Side-chain replacements in a nanobody against a Wzt C-terminal domain-containing protein

Our target was a Wzt C-terminal domain-containing protein from Chloroflexota: MSFTLRPRIFSLLLCSHVEVDDLTGGWRLAPLSHVAARSLPLPLNVVLCANIMAPPEELEISFRIFHADQPEGVPLNAPIRLRPEAGKNVDFMARLALTLTSTGLYLVEARLSDFDTAFTPLRVSLLAESAQ

The starting binder was this nanobody, numbered sequentially like the target: QVQLVETGGGLVQAGGSLRLSCVASGGTFRIIWMGWFRQAPGKERDFVAGIRWSDGKTYYQDSVKGRFTISRDNAKNTVYLQMNSLKPEDTAVYYCKANVLVLSDLPYMITVWGRGTLVTVSS

Backbone model:
Amino acid sequence: MSFTLRPRIFSLLLCSHVEVDDLTGGWRLAPLSHVAARSLPLPLNVVLCANIMAPPEELEISFRIFHADQPEGVPLNAPIRLRPEAGKNVDFMARLALTLTSTGLYLVEARLSDFDTAFTPLRVSLLAESAQ
Amino acid sequence: QVQLVETGGGLVQAGGSLRLSCVASGGTFRIIWMGWFRQAPGKERDFVAGIRWSDGKTYYQDSVKGRFTISRDNAKNTVYLQMNSLKPEDTAVYYCKANVLVLSDLPYMITVWGRGTLVTVSS
């Protein structure tokens, strides 16, 4: 079933890791929405997972990360070219190496050419010390 | 960009055999998993057989077990489906699917499908 004739990001998730289901080649995702850090800066390896539905045409996908300290966002990659097959979703999983310097809410943006934009959140907090 | 191309489909009489091939190409990548799905008219796409690329372990839908054999050629990024004892109910478009790791500045994993190859089994 198609929800639109236009290219669309059907889902976007930030995950700590992903695994292949060896039976059918499907994917198992481990979503990550919150990290409690011992200190900053926090190096964090994650996987950004997108499911894309589109007619067969050349598309680009690109990612940015936003925070209050950088409200215009920081690009995470040069655009990646995709061409979906008709009637088939594209599962796309990008490995990101982040260095997070602030607490609070980060938003990771995926932009699919000029057709669609999606966001997924990541909240970063510091662990409270008992002798605060 | 990684592409999959299937070959080997055609018309065959019941009881006959066919061998399908699927070649992955385009850019720099490593295969994680490859396999075959099929879709008969008016039906959903069904899993047929798959192979895990790390060790070559194979998986089969129950209805084809013993009749179909999946195999690979690592050097050619190619997966094969040997179909024996074909039945009219095996008539479908057969699609190749792969999970690949694309080795670029930002490495990513992606699912890729082929355009399909038609297999018709006449009674």

All the structures and binding effects here were computed rather than measured.

We began with Y108->F + M109->E in the binder's CDR3, and the predicted outcome was a gain of affinity. F108 still lay against target I80 and F92 but left A94. E109 gave up methionine's contact with target V18, while keeping the packing on W27 and M93 and the backbone hydrogen bond to M93. Neither replacement could be credited alone, and this mutant became the template, the design on which further changes were made.

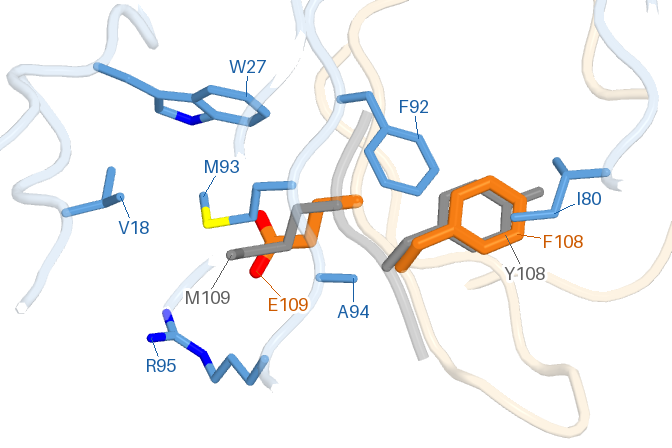
Y108->F + M109->E near target W27, I80, F92 and M93, with old side chains gray, new ones orange and target residues blue. The close-ups each come from a single predicted structure, whose polar contacts are dashed; some don't hold up in repeat predictions, and the text doesn't count them.

Next we looked at W33->Y + E109->L, and the prediction was sharply reduced binding. In CDR1, W33 had hydrogen-bonded to the backbone of target D22, whereas tyrosine bonded to L23 and T24 instead. L109 kept glutamate's partners. The shifted bonding, the lost charge or both may have been responsible.

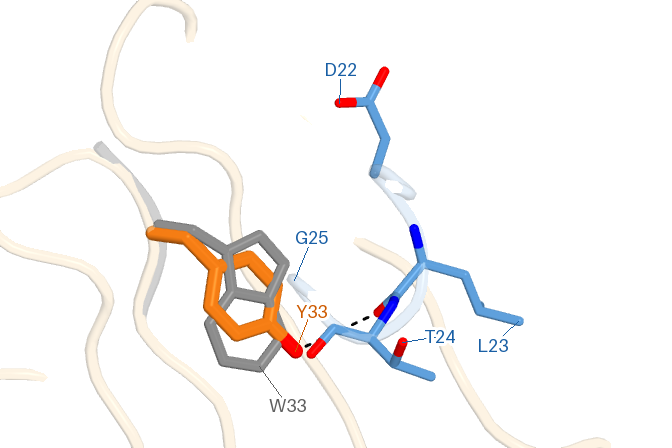
W33->Y beside target D22, L23, T24 and G25.

In silico, the E109->I mutant's affinity declined relative to the template. Isoleucine touched target W27 and M93 and held the backbone bond just as glutamate had, so the contacts did not explain the decline. Perhaps this site preferred a flexible, charged side chain to a branched, greasy one.

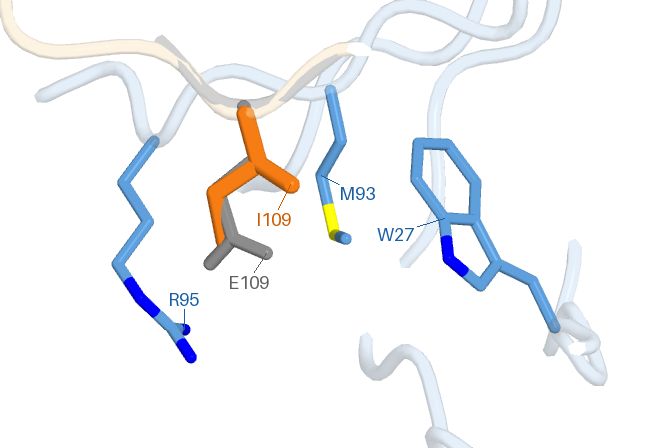
E109->I near target W27, M93 and R95.

With F108->Y + E109->L, the nanobody was expected to bind worse. Tyrosine regained target A94, and leucine kept the existing contacts at 109. Further along, however, binder I110 left target F92, and binder T111 lost part of its hold on target D91. For a third time, a mutant with a hydrophobic residue in place of E109 had fallen behind.

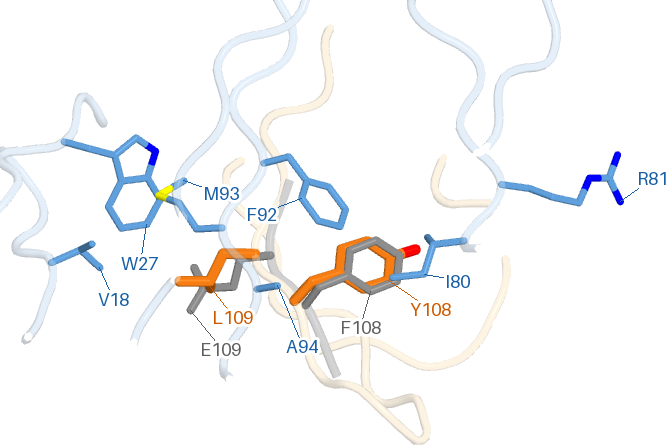
F108->Y + E109->L among target W27, I80, F92, M93 and A94.

I32->N + D55->K + N99->L + L103->P, spread over all three CDRs, was predicted to favor complex formation. Only position 99, in CDR3, touched the target steadily. Asparagine had bonded to the backbone of target G25, while leucine settled against V20 and W27. Covering those nonpolar side chains was a plausible source of the gain, though no mutant isolated it. All four replacements entered the template.

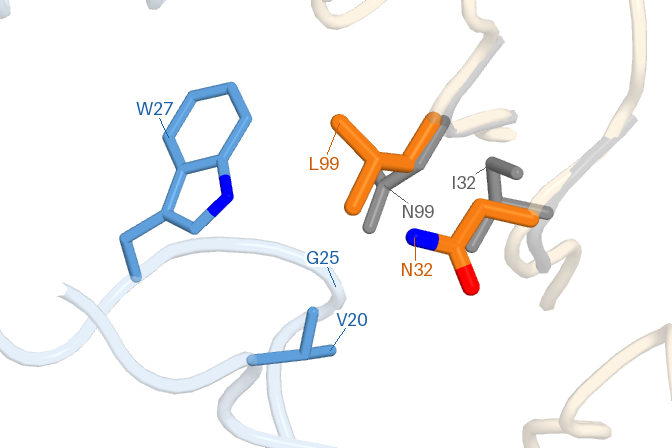
I32->N + N99->L, shown with target V20, G25 and W27.

For R52->K + K97->W + P107->L + T111->I, the computed affinity showed a steep decline from the template. In CDR2, R52 had formed a salt bridge with target D22. In CDR3, K97 had bonded to the backbone of target T24, P107 had grazed target A94 and R95, and T111 had bonded to target D91. The mutant could not be placed reliably on the target, so disruption of those polar contacts remained only a guess.

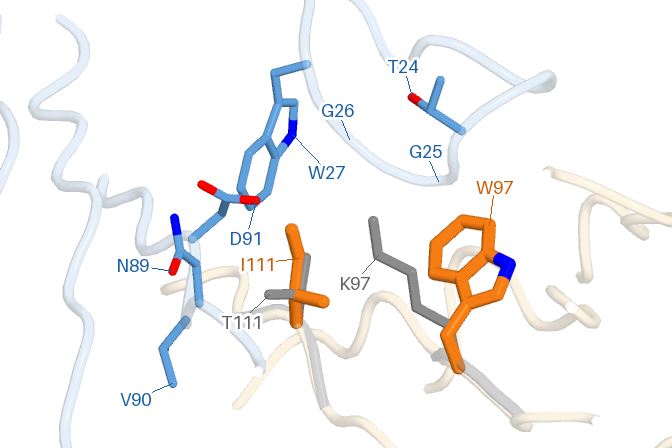
K97->W + T111->I, overlaid on the template's pose, near target T24, G25, W27 and D91.

For L101->R in CDR3, the predicted outcome was a gain of affinity. Neither side chain made lasting contact with the target. Nearby, though, binder S104 now met target I80, and binder D105 met target N77 and A78. Arginine may have acted indirectly, by changing how the loop sat, and it was carried into the template.

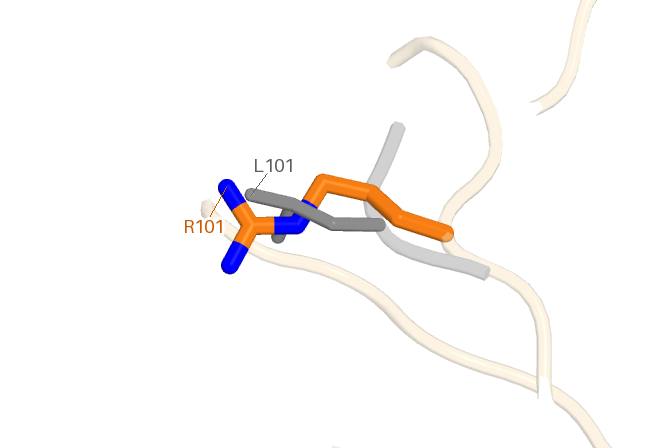
L101->R, with no target residue close enough to draw.

We then looked at L99->F + S104->T, where the prediction was reduced binding. Phenylalanine kept target V20 and W27 and also reached M93, while threonine stayed on target I80. Elsewhere, binder Q1 and W113 lost hydrogen bonds to target R83 and K88. The extra bulk may have nudged the binder out of position, despite the added contact.

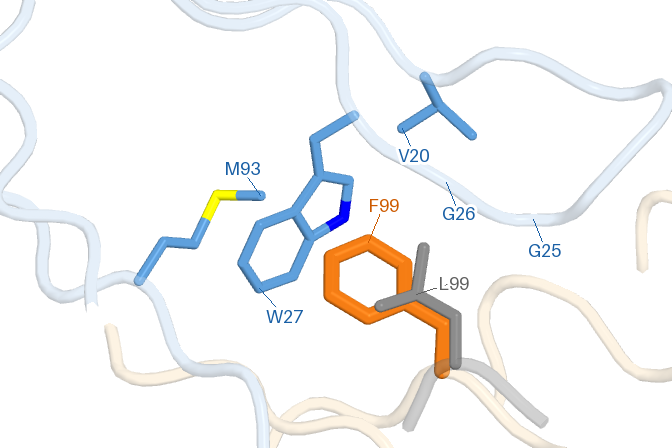
L99->F beside target V20, W27 and M93.

In silico, the L106->R mutant's affinity fell below the template's. This CDR3 leucine had rested on target F63 and N77. Arginine left both, touching target L96 and bonding to the backbone of L76. The new bond apparently did not repay the loss of hydrophobic packing against an aromatic ring.

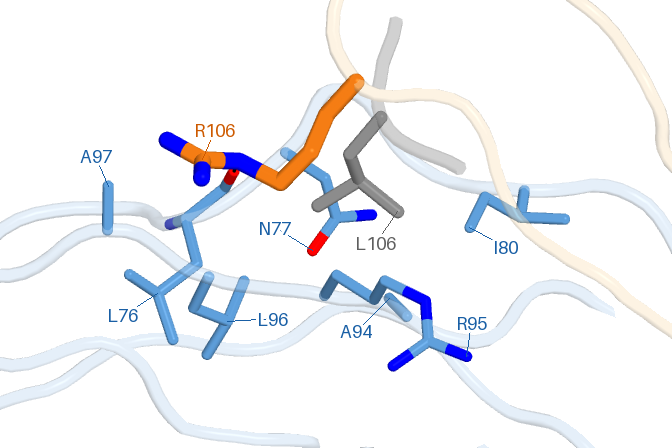
L106->R near target L76, N77 and L96.

Given R52->H + F108->I, the nanobody was expected to bind far worse. Histidine, shorter and mostly uncharged, only brushed target D22, losing arginine's salt bridge and its contact with V20. Isoleucine kept target I80, F92 and A94 but missed L82, which F108 reached in this template. Either loss could have mattered, although both mutants that replaced R52 had fared very poorly.

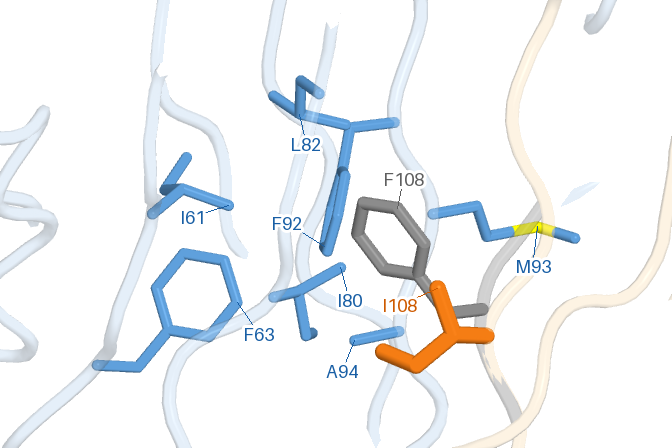
F108->I among target I80, L82, F92 and A94.

P103->V + P107->A, both in CDR3, was predicted to disfavor complex formation. P103 had only skimmed target I80, and valine found no steady partner. P107 had lain against target R95 with a backbone hydrogen bond, which alanine lost. Because proline restricts the backbone, one or both may have held the loop in a shape suited to the target.

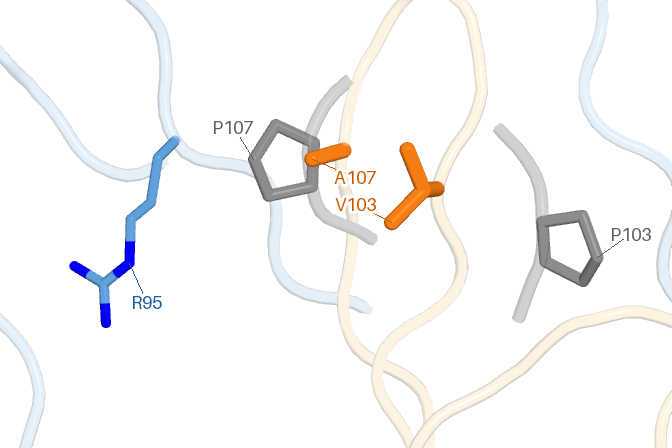
P103->V + P107->A, shown with target R95.

For S104->Q, the computed affinity marked a decline from the template. Serine had sat against target I80, but glutamine made no steady contact, and neighboring binder D105 lost its hold on target N77 and A78. A small side chain seemed to fit this part of CDR3 better, consistent with the earlier threonine mutant.

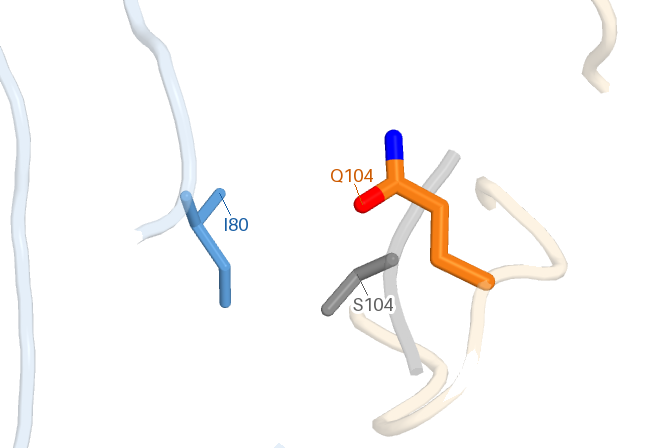
S104->Q near target I80.

For E109->G, the predicted outcome was a loss of affinity. In this template, glutamate hydrogen-bonded to target W27 and leaned on M93. Glycine kept only the backbone bond to M93, and binder P107 lost its backbone bond to target R95. Backbone pairing alone seemed insufficient, and glycine's flexibility may also have loosened this stretch.

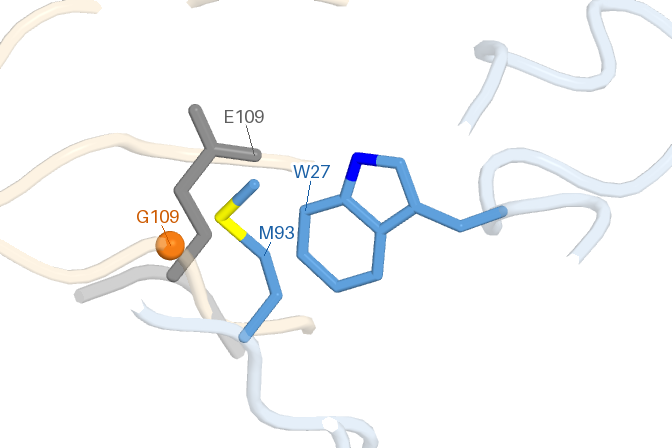
E109->G beside target W27 and M93.

We looked at F108->Y on its own, and the prediction was essentially unchanged binding. Tyrosine kept target I80 and F92 while losing L82 and A94, so either ring appeared adequate, and the template kept phenylalanine. In hindsight, this pointed to position 109 in the two earlier mutants that changed both 108 and 109, although their backgrounds differed.

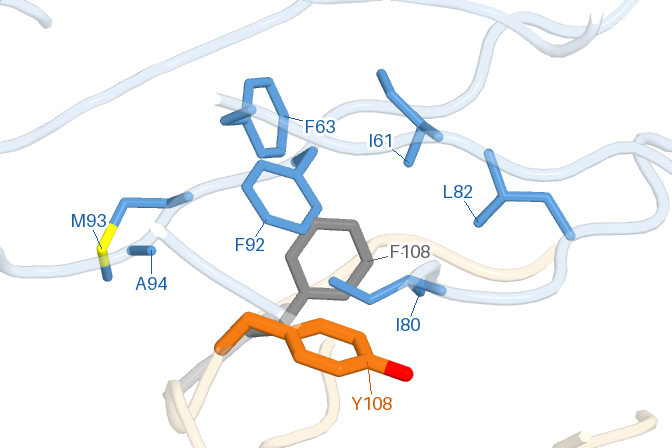
F108->Y among target I80, L82, F92 and A94.

In silico, the Y59->V + L106->T mutant's affinity dropped far below the template's. In CDR2, valine still touched target D22 and L23 but lacked tyrosine's hydrogen bond to D22. Threonine kept target N77 and gained I80 but, like arginine before it, lost F63. A new salt bridge from binder K57 to target D22 apparently could not compensate, and the two replacements' effects could not be separated.

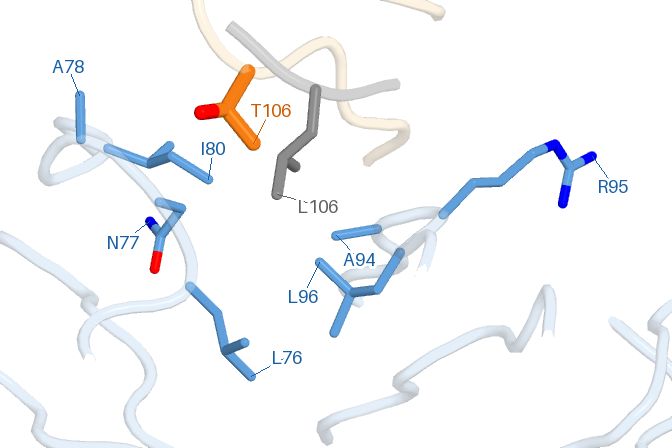
L106->T near target N77, A78 and I80.

The best design was therefore the template carrying I32->N + D55->K + N99->L + L101->R + L103->P + Y108->F + M109->E. It had a confidently modelled interface and was predicted to bind far better than the starting nanobody.

Its sequence was: QVQLVETGGGLVQAGGSLRLSCVASGGTFRINWMGWFRQAPGKERDFVAGIRWSKGKTYYQDSVKGRFTISRDNAKNTVYLQMNSLKPEDTAVYYCKALVRVPSDLPFEITVWGRGTLVTVSS

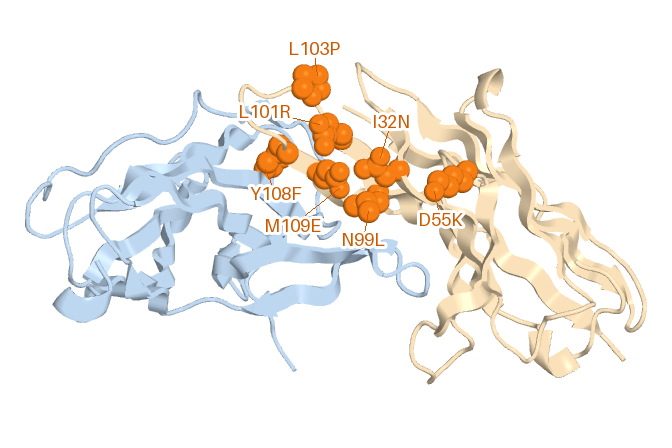
The whole final complex, with the target pale blue, the binder pale orange and side chains that differ from the start as orange spheres.

So what did this target want? The predictions favored a CDR3 whose backbone at 107, 109 and 111 paired with the target strand at R95, M93 and D91. Along that stretch they favored an aromatic ring at 108, against target I80 and F92, and glutamate at 109, beside target W27. Around it they favored leucine at 99 over target V20 and W27, leucine at 106 against target F63, a small serine at 104 and, apparently for loop shape, arginine at 101 and the prolines at 103 and 107. Around target D22 to G25, they favored keeping binder W33, R52, Y59 and K97 for their hydrogen bonds and salt bridge, though these were only ever replaced alongside other residues.

The predictions argued against aliphatic residues or glycine at 109, polar residues at 106 and larger ones at 104. Above all, they argued against combinations that disturbed the binder's grip on target D22, a residue whose partners were replaced in every mutant with a large predicted loss.